The target was a UPAR/Ly6 domain-containing protein from Muroidea.

Target sequence: MGLGNLPTLLQLSLCRVHALTCFKCARLNSERICEKEESCCKANPGEKCASLLVLEGGKVKFGVQRCANICFNGIVKNGNKTMKMNCCNDKSYCNSL

Starting antibody Fv, with VH and VL each numbered sequentially: VH: QVQLVQSGAEVKKPGSSVKVSCKASGGTDKYYLVSWVRQAPGQGLEYLGWILPIFDFEKYNEKFKGRVTITADKSTSTAYMELSSLRSEDTAVYYCARYNLLGTPKEVGSYWGQGTMVTVSS VL: DVVMTQSPLSLPVTLGQPASISCRSSQSLVDSDGDAYLYWFQQRPGQSPRRLIYKVSNRDSGVPDRFSGSGSGTDFTLKISRVEAEDVGVYYCMQFSHEPMTFGQGTKLEIK

Modelled complex:
């Protein structure tokens, strides 16, 4: 009884999926609530959790969350427009906004 | 599949301006950059700037000191690069290139236009 | 601006032999998560540039497996394990870890 149960518990521990899962939202509104295509995505090898937030005059206009192969951490400003991009892979759902 | 088609070659005099167009077809992602890169005869690639058309959000290489303006028309899927106060050293092939800002495996790629030769001569 | 320096600038190679192109950046391209936004492009004679490698080591779709990229920090390498006639052209590295994006000077690969 004990030995049969022990291999099963060890098998579950060894089979733990090491996968990065991210928020997916096609459009976050000015209150940071997802209006379109709210879900999650499983990051493929080399992907990170990404978020993009666009502000105009200091006010949130919209945001995006997805799994992405190309992204960077940074803030880009032009006039009164600001784009904030965050990329992370330290834990699932790290691309919250 | 994304295809980028640029406007035709131009011959310009020093001090004038040129505006090159880049029309995209195909693709479904909205979160892409259109960047502009030039190549003088026998020389390497030089970055001019980029635009994110969905938000009309652009950045420029400071080397051009305000001579470059990049715009986009989302309704025609066309980006534009205008270079003013032309000099003979601006003679080059001008390329548009597109890539997804938040790339996914299916839409990760570098798509380049065919190039537009701009010749600046007196 | 980040300066990208390629070596060699001219690379004559015998068909079937390996080729190696170095690219060095004036600043680290590695972000806080360990990624570097370093790209390799190929420009065949008379053609527009084509991306070969994205994020240091990832081959683009349709790129032969004889092309490989490696490196970290400020030092990056593109290798071609067996040069073929179709590989003639100019190779550029490019970084997008820092604004603005910048290219290396190019390495002209020729068959000798």
């Amino acid at each position: 009884m004990g030995l049969g149960n022990l291999p099963t518990l060890l098998q579950l521990s060894l089979c733990r999926v090491h996968a990065l899962t991210c928020f997916k939202c096609a459009r976050l509104n000015s209150e940071r609530i997802c209006e379109k295509e709210e879900s999650c995505c499983k990051a493929n090898p080399g992907e990170k959790c990404a978020s993009l937030l666009v502000l105009e005059g200091g006010k949130v206009k919209f945001g995006v969350q997805r799994c992405a192969n190309i992204c960077f951490n940074g803030i880009v400003k032009n006039g009164n427009k600001t784009m904030k991009m965050n990329c992370c892979n330290d834990k699932s759902y790290c691309n919250s906004l | 599949q994304v295809q980028l088609v640029q406007s035709g070659a131009e011959v310009k005099k020093p001090g004038s301006s040129v505006k090159v167009s880049c029309k995209a077809s195909g693709g479904t992602d909205k979160y892409y950059l259109v960047s502009w890169v030039r190549q003088a005869p026998g020389q390497g690639l030089e970055y001019l700037g980029w635009i994110l058309p969905i938000f009309d959000f652009e950045k420029y290489n400071e080397k051009f000191k305000g001579r470059v303006t990049i715009t986009a028309d989302k309704s025609t899927s066309t980006a534009y690069m205008e270079l003013s106060s032309l000099r003979s050293e601006d003679t080059a092939v001008y390329y548009c290139a597109r890539y997804n800002l938040l790339g996914t495996p299916k839409e990760v790629g570098s798509y380049w236009g065919q190039g537009t030769m701009v010749t600046v001569s007196s | 601006d980040v300066v990208m320096t390629q070596s060699p600038l001219s690379l004559p190679v015998t068909l079937g032999q390996p080729a190696s192109i170095s690219c060095r950046s004036s600043q680290s391209l590695v972000d806080s998560d360990g990624d570097a936004y370093l790209y390799w492009f190929q420009q065949r004679p008379g053609q527009s540039p084509r991306r070969l490698i994205y994020k240091v080591s990832n081959r683009d779709s349709g790129v032969p497996d004889r092309f490989s990229g490696s490196g970290s920090g400020t030092d990056f390498t593109l290798k071609i394990s067996r040069v073929e006639a179709e590989d003639v052209g100019v190779y550029y590295c490019m970084q997008f870890s820092h604004e603005p994006m910048t290219f290396g000077q190019g390495t002209k690969l020729e068959i000798k």

All structures and binding effects described here were computed rather than measured.

In trial 1, the VH F57R variant was predicted to bind the target worse than the starting design, which remained the incumbent. VH Phe57, in CDR-H2, had rested against target Val76, Lys77, Asn78, Thr82 and Met83, all in strands. The arginine variant could not be placed reliably. A flexible, charged side chain was presumably a poor substitute for a flat ring on this partly hydrophobic surface, particularly beside a target lysine.

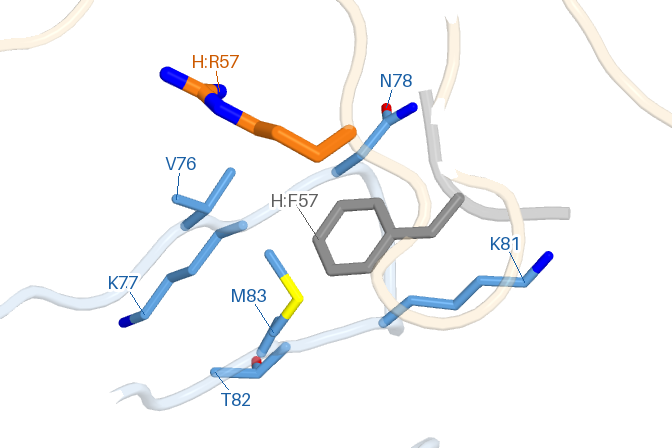
VH F57R laid onto the incumbent's pose, with the old side chain in gray, the new one in orange and target residues, including Val76, Lys77 and Met83, in blue. In every panel, a dashed line is a polar contact in that particular model; the text counts only contacts that most of the models share.

Grafting VL K55Y onto the incumbent in trial 2 loosened its predicted grip on the target, and the change was dropped. VL Lys55, in CDR-L2, had formed hydrogen bonds to the backbone of target Gly46 and Asn69. No dependable pose emerged with tyrosine, whose rigid ring may have been unable to reach these loop carbonyls as the slender lysine did.

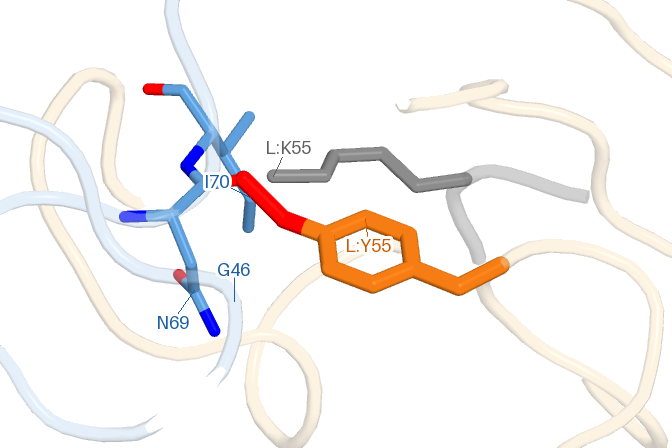
VL K55Y beside target Gly46, Asn69 and Ile70.

Introducing VH F55H in trial 3 sharply lowered the computed affinity, so the incumbent stood. VH Phe55, in CDR-H2, had packed against target Val54 and Phe62. The variant's binding geometry was uncertain, but the size of the loss suggested that a smaller, polar ring was badly matched to this hydrophobic patch.

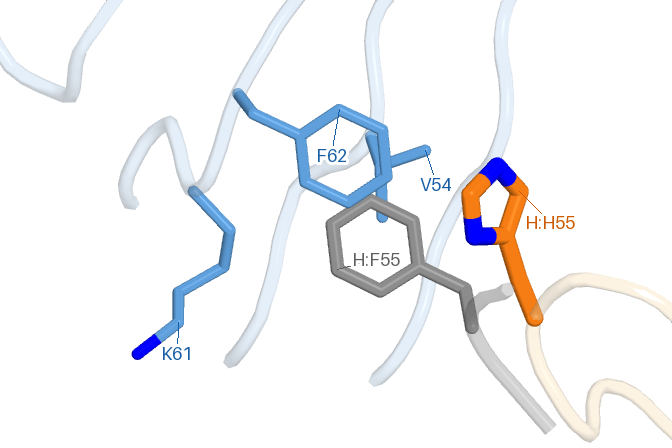
VH F55H with target Val54, Lys61 and Phe62.

In trial 4, VL D35N was classed by the prediction as affinity-reducing and was not retained. VL Asp35, in CDR-L1, had lain against target Lys48 and formed a salt bridge with it. Asparagine kept the approximate shape while removing the charge. Without a trustworthy pose for the variant, however, the loss could not be assigned to the missing salt bridge.

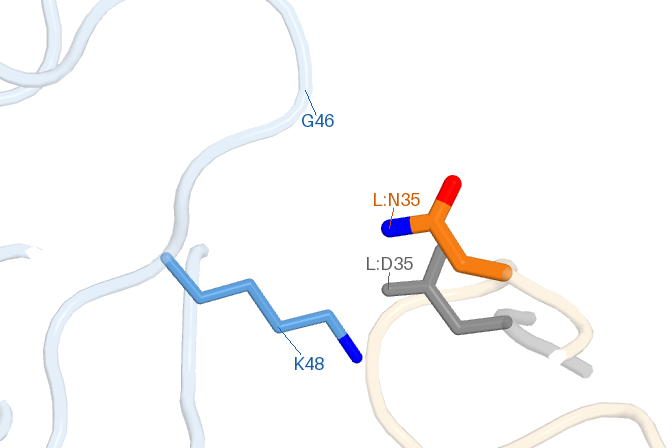
VL D35N laid onto the incumbent's pose, near target Gly46 and Lys48.

In trial 5, VH L102Y was predicted to be beneficial for binding, and the variant became the incumbent. VH Leu102, in CDR-H3, had contacted target Leu52, Val64 and Arg66, with a hydrogen bond from its backbone to Arg66. Tyrosine instead lay against target Ala50, Arg66, Ala68 and Cys71, and the pose shifted. VH Phe55 reached target Val64, VH Pro105 reached target Ile70, and VH Glu58 formed a salt bridge with target Lys81. Meanwhile, VH Asp29 lost its salt bridge with target Arg66, and VH Leu101 left target Met83 and Met85. The gain may therefore have reflected the rearrangement as much as the ring itself.

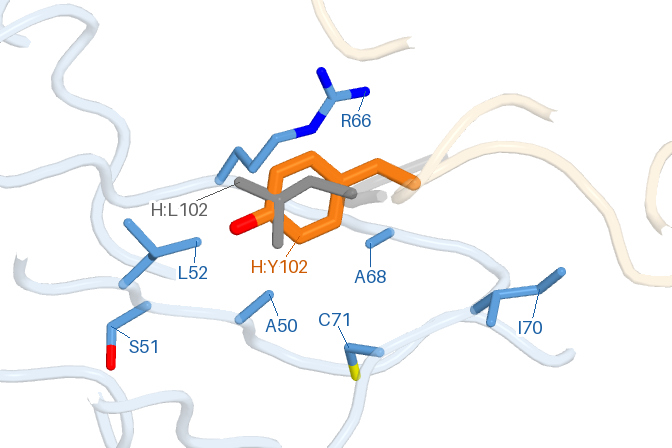
VH L102Y among target Ala50, Leu52, Arg66, Ala68 and Cys71.

Relative to the new incumbent, VH N100G in trial 6 made the modelled interaction weaker and was set aside. VH Asn100, in CDR-H3, had made no persistent target contact, and glycine only grazed target Ile70. Nearby, VH Gly103 lost its backbone hydrogen bond with that isoleucine and VH Pro105 lost its packing on it, while VL Asp31 lost a salt bridge with target Lys48. New contacts from VH Val108, VL Asp33 and VL Tyr37 apparently did not compensate. The effect was probably indirect, acting through the shape of the loop in this sequence context.

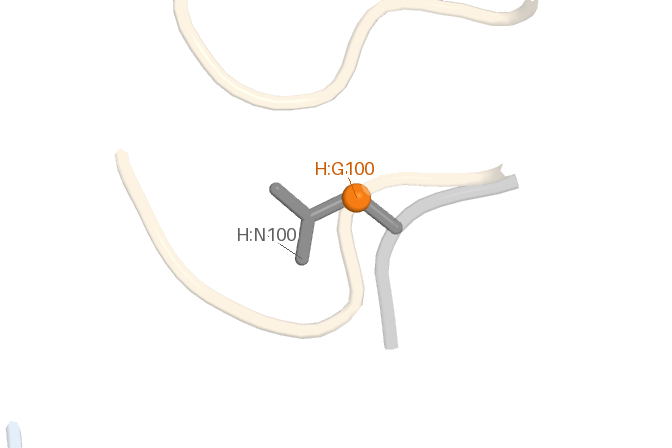
VH N100G, with no target residue close enough to be drawn.

In trial 7, the VH N100G/L101F/Y102L variant was predicted to bind better than the incumbent, and all three changes were carried forward. VH Gly100 again only brushed target Ile70. Whereas VH Leu101 had touched target Phe72, phenylalanine packed against target Leu52 and Met85. The restored VH Leu102 exchanged target Ala50 for Leu52, kept target Arg66, Ala68 and Cys71, and hydrogen-bonded through its backbone to target Arg66 and the Ile70 backbone. VH Gly103 switched its backbone partner from target Ile70 to Asn69, and VH Glu107 gained a salt bridge with target Arg66.

No single change could be credited. Since N100G alone had been unfavorable, and leucine had previously ranked below tyrosine at VH position 102, the result suggested that these neighboring positions depended on one another.

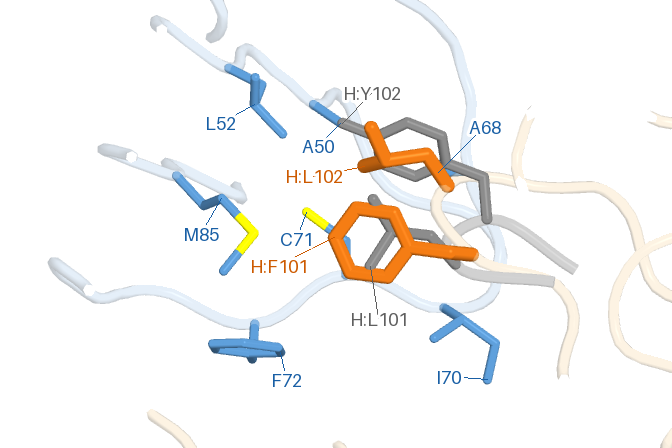
VH L101F/Y102L with target Ala50, Leu52, Ile70, Phe72 and Met85.

Grafting VH G103A onto the incumbent in trial 8 improved its predicted grip, and the change was kept. VH Gly103 had made a main-chain hydrogen bond with target Asn69, and alanine extended this backbone pairing to target Ile70. VH Phe101 lost contact with target Leu52, as did VH Leu102 with target Ala68. Because alanine has less backbone freedom than glycine, it plausibly steadied CDR-H3 in a shape suited to the target loop.

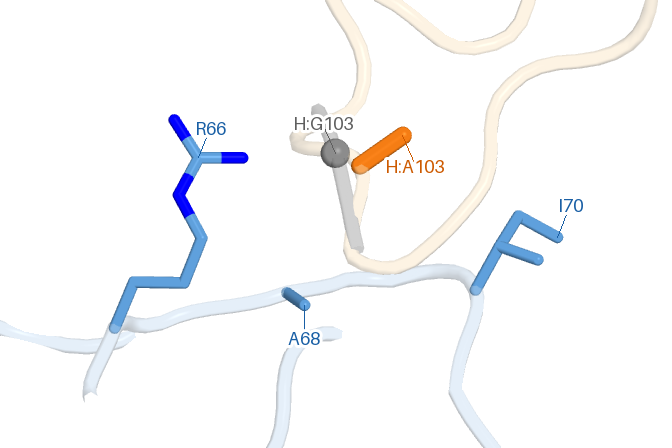
VH G103A next to target Arg66, Ala68 and Ile70.

Introducing VH F57D in trial 9 greatly lowered the predicted affinity, and the change was rejected. In the incumbent, VH Phe57 covered target Val76, Lys77, Lys81, Thr82 and Met83, whereas the aspartate variant had no well-defined pose. Both a positive and a negative replacement had now fared poorly. Despite the nearby target lysines, the site appeared to favor broad nonpolar contact over a complementary charge.

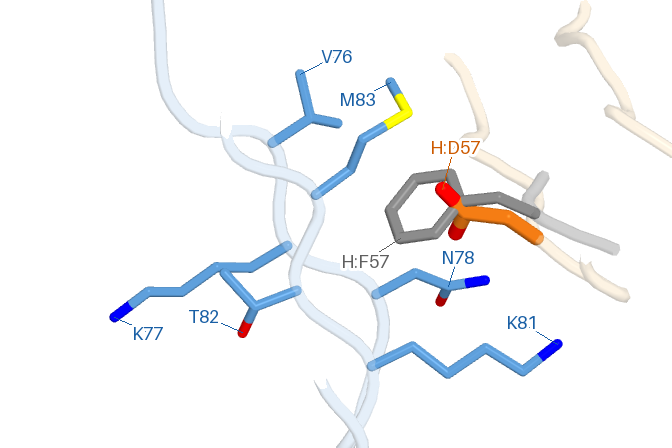
VH F57D laid onto the incumbent's pose, against target Val76, Lys77, Lys81 and Met83.

In trial 10, VL D35Q was computed to be affinity-neutral, leaving the incumbent in place. Glutamine still lay against target Lys48 but lacked the salt bridge made by VL Asp35. The charge thus seemed dispensable, and its removal was unlikely to be the whole explanation for trial 4. The longer amide may have fitted better than asparagine, although the two were tested in different incumbents.

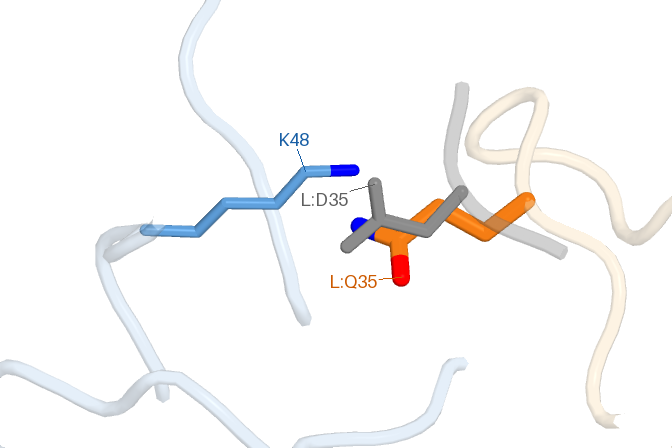
VL D35Q beside target Lys48.

In trial 11, VH E58A was predicted to be neutral for binding and was not adopted. VH Glu58, in CDR-H2, had hydrogen-bonded to target Asn78 through both backbone and side chain and had formed a salt bridge with target Lys81. Alanine preserved only the backbone bond. VH Asp56 took over the pairing with target Lys81, which may have offset the loss.

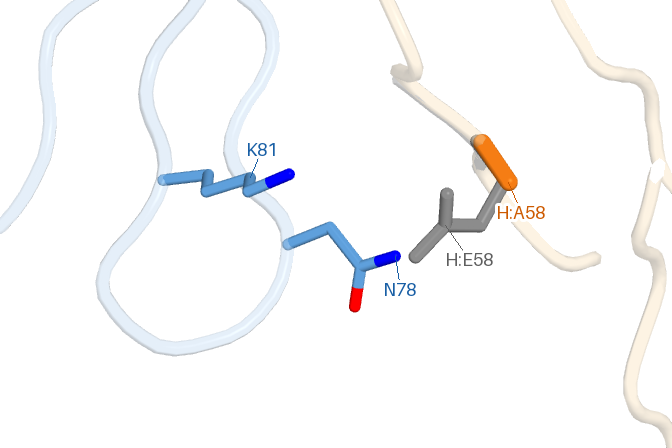
VH E58A with target Asn78 and Lys81.

Relative to the incumbent, VL D33V in trial 12 made the modelled interaction stronger, and it was carried forward. VL Asp33, in CDR-L1, had contacted target Lys48 and formed a salt bridge with it. Valine stayed against the lysine and also reached target Cys87, Cys88 and Asn89. VL Tyr37 gained a hydrogen bond to the backbone of target Asn69, while packing was lost between VL Asp35 and target Lys48 and between VL Tyr54 and target Ile70. With VL Asp35 still supplying a counter-charge for the lysine, a compact hydrophobic group was probably more useful here than another carboxylate.

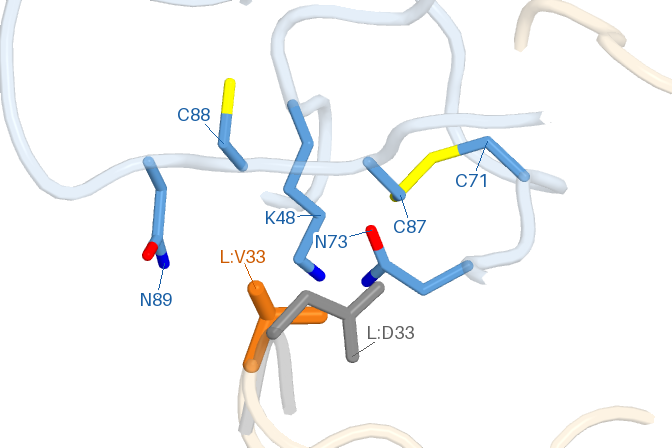
VL D33V among target Lys48, Cys87, Cys88 and Asn89.

In trial 13, the VH Y31Q/E58T/V108M variant was predicted to bind far worse than the incumbent and was discarded. In CDR-H1, the packing of VH Tyr31 against target Arg66 gave way to a hydrogen bond from glutamine. VH Thr58 kept only the backbone bond to target Asn78, with VH Asp56 again pairing with target Lys81. In CDR-H3, VH Met108 touched target Asn69 as well as Ile70, which valine had already contacted. VH Leu102 lost its packing against target Val64, and VH Ala103 its packing against target Ile70. The resemblance of E58T to the neutral E58A pointed toward the other changes, but none was isolated.

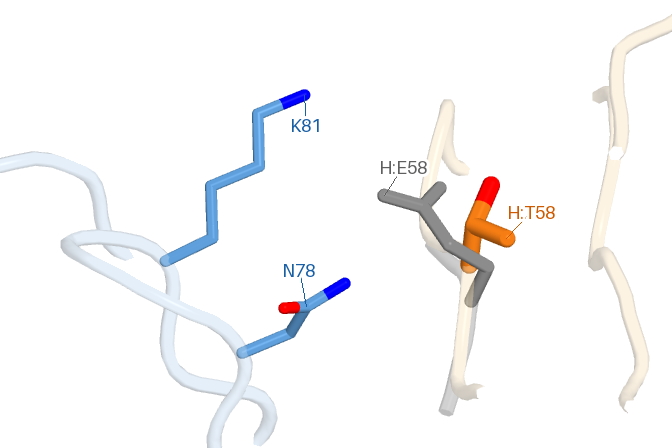
VH E58T near target Asn78 and Lys81.

Grafting VH A103I onto the incumbent in trial 14 loosened its computed grip, so alanine was retained. VH Ala103 had paired with the backbone of target Asn69 and Ile70 and had also nestled against the latter. Isoleucine kept only the bond to target Asn69, and the adjacent VH Leu102 lost target Ala50, Val64 and Arg66 as packing partners while gaining Cys71. The bulky, branched side chain probably pushed the loop out of its close fit.

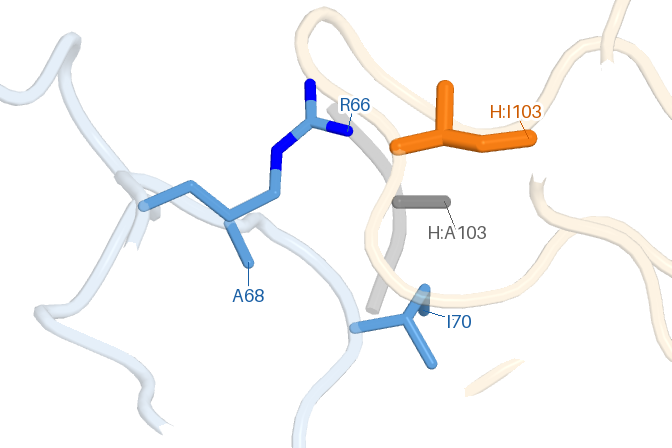
VH A103I with target Arg66, Ala68 and Ile70.

Introducing VH A103S in trial 15 left the predicted affinity about the same, and the incumbent stood. Serine preserved the backbone hydrogen bonds with target Asn69 and Ile70, though not alanine's packing against Ile70. VL Tyr37 also lost its bond to the backbone of target Asn69. Taken with glycine and isoleucine, this suggested that the position needed a small side chain that supported backbone pairing, with polarity mattering little.

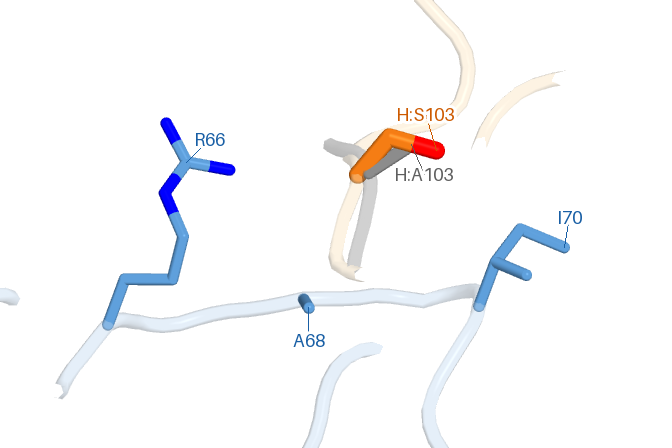
VH A103S beside target Arg66, Ala68 and Ile70.

In trial 16, VH K30A was classed as affinity-neutral in the prediction and was not kept. VH Lys30, in CDR-H1, had sat close to the like charge of target Lys36, whereas alanine made no lasting target contact. VH Tyr31, Phe101 and Leu102 gained some packing, and VL Tyr37 lost its bond to the backbone of target Asn69. Any repulsion between the flexible lysines was presumably too mild for its removal to matter.

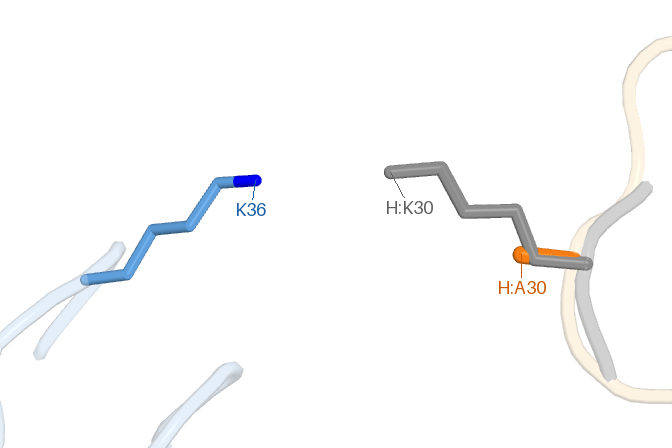
VH K30A near target Lys36.

In trial 17, VH F55L was predicted to be detrimental to binding, and phenylalanine was retained. VH Phe55 had contacted target Leu52, Phe62 and Val64. Leucine remained on the patch but exchanged target Val64 for Val54, while VH Tyr31 picked up target Val64. The penalty was smaller than that of histidine in the starting design, suggesting that hydrophobicity met part of the requirement and a large, flat ring supplied the rest.

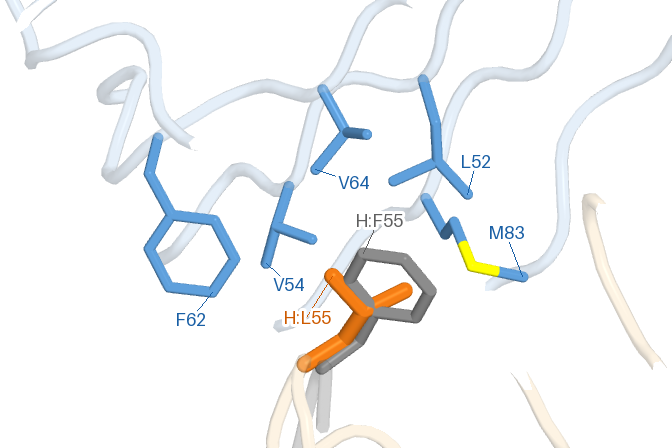
VH F55L against target Leu52, Val54, Phe62 and Val64.

The best design overall was the incumbent from trial 12, which differed from the start by VH N100G/L101F/G103A and VL D33V. It was predicted to bind far better than the starting design.

Its sequence: VH: QVQLVQSGAEVKKPGSSVKVSCKASGGTDKYYLVSWVRQAPGQGLEYLGWILPIFDFEKYNEKFKGRVTITADKSTSTAYMELSSLRSEDTAVYYCARYGFLATPKEVGSYWGQGTMVTVSS VL: DVVMTQSPLSLPVTLGQPASISCRSSQSLVDSVGDAYLYWFQQRPGQSPRRLIYKVSNRDSGVPDRFSGSGSGTDFTLKISRVEAEDVGVYYCMQFSHEPMTFGQGTKLEIK

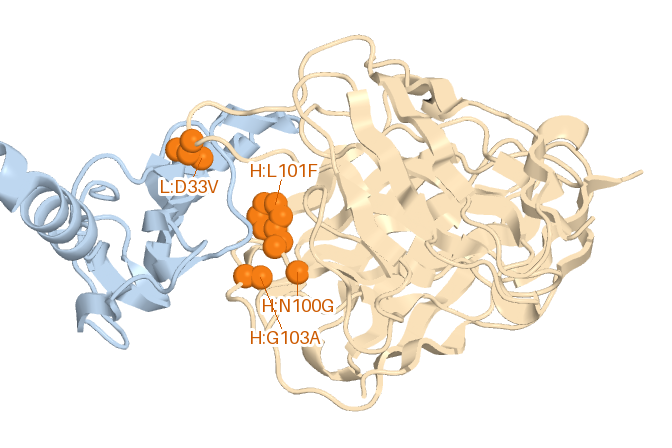
The final complex, with the target in pale blue, the binder in pale orange and the side chains that differ from the start as orange spheres.

Overall, the predictions favored a binder that covered the target's strands with hydrophobic side chains and paired its backbone with the target loop at Asn69 and Ile70. In CDR-H2, phenylalanine was preferred at VH position 55, over target Leu52, Phe62 and Val64, and at VH position 57, over target Val76 and Met83. In CDR-H3, VH Gly100, Phe101 and Leu102 were favored as a set, placing the ring against target Phe72 and Met85 and the leucine against target Ala50, Leu52, Val64 and Arg66. VH position 103 suited alanine or serine. In VL, the predictions favored valine at position 33, aspartate or glutamine at position 35 beside target Lys48, and lysine at position 55 for hydrogen bonding to target Asn69.

The side chains of VH Lys30 and Glu58 could each be trimmed to alanine with little predicted effect. The predictions disfavored charge at VH position 57, histidine or leucine at VH position 55, bulk at VH position 103, asparagine at VL position 35, tyrosine at VL position 55, and the combination VH Y31Q/E58T/V108M.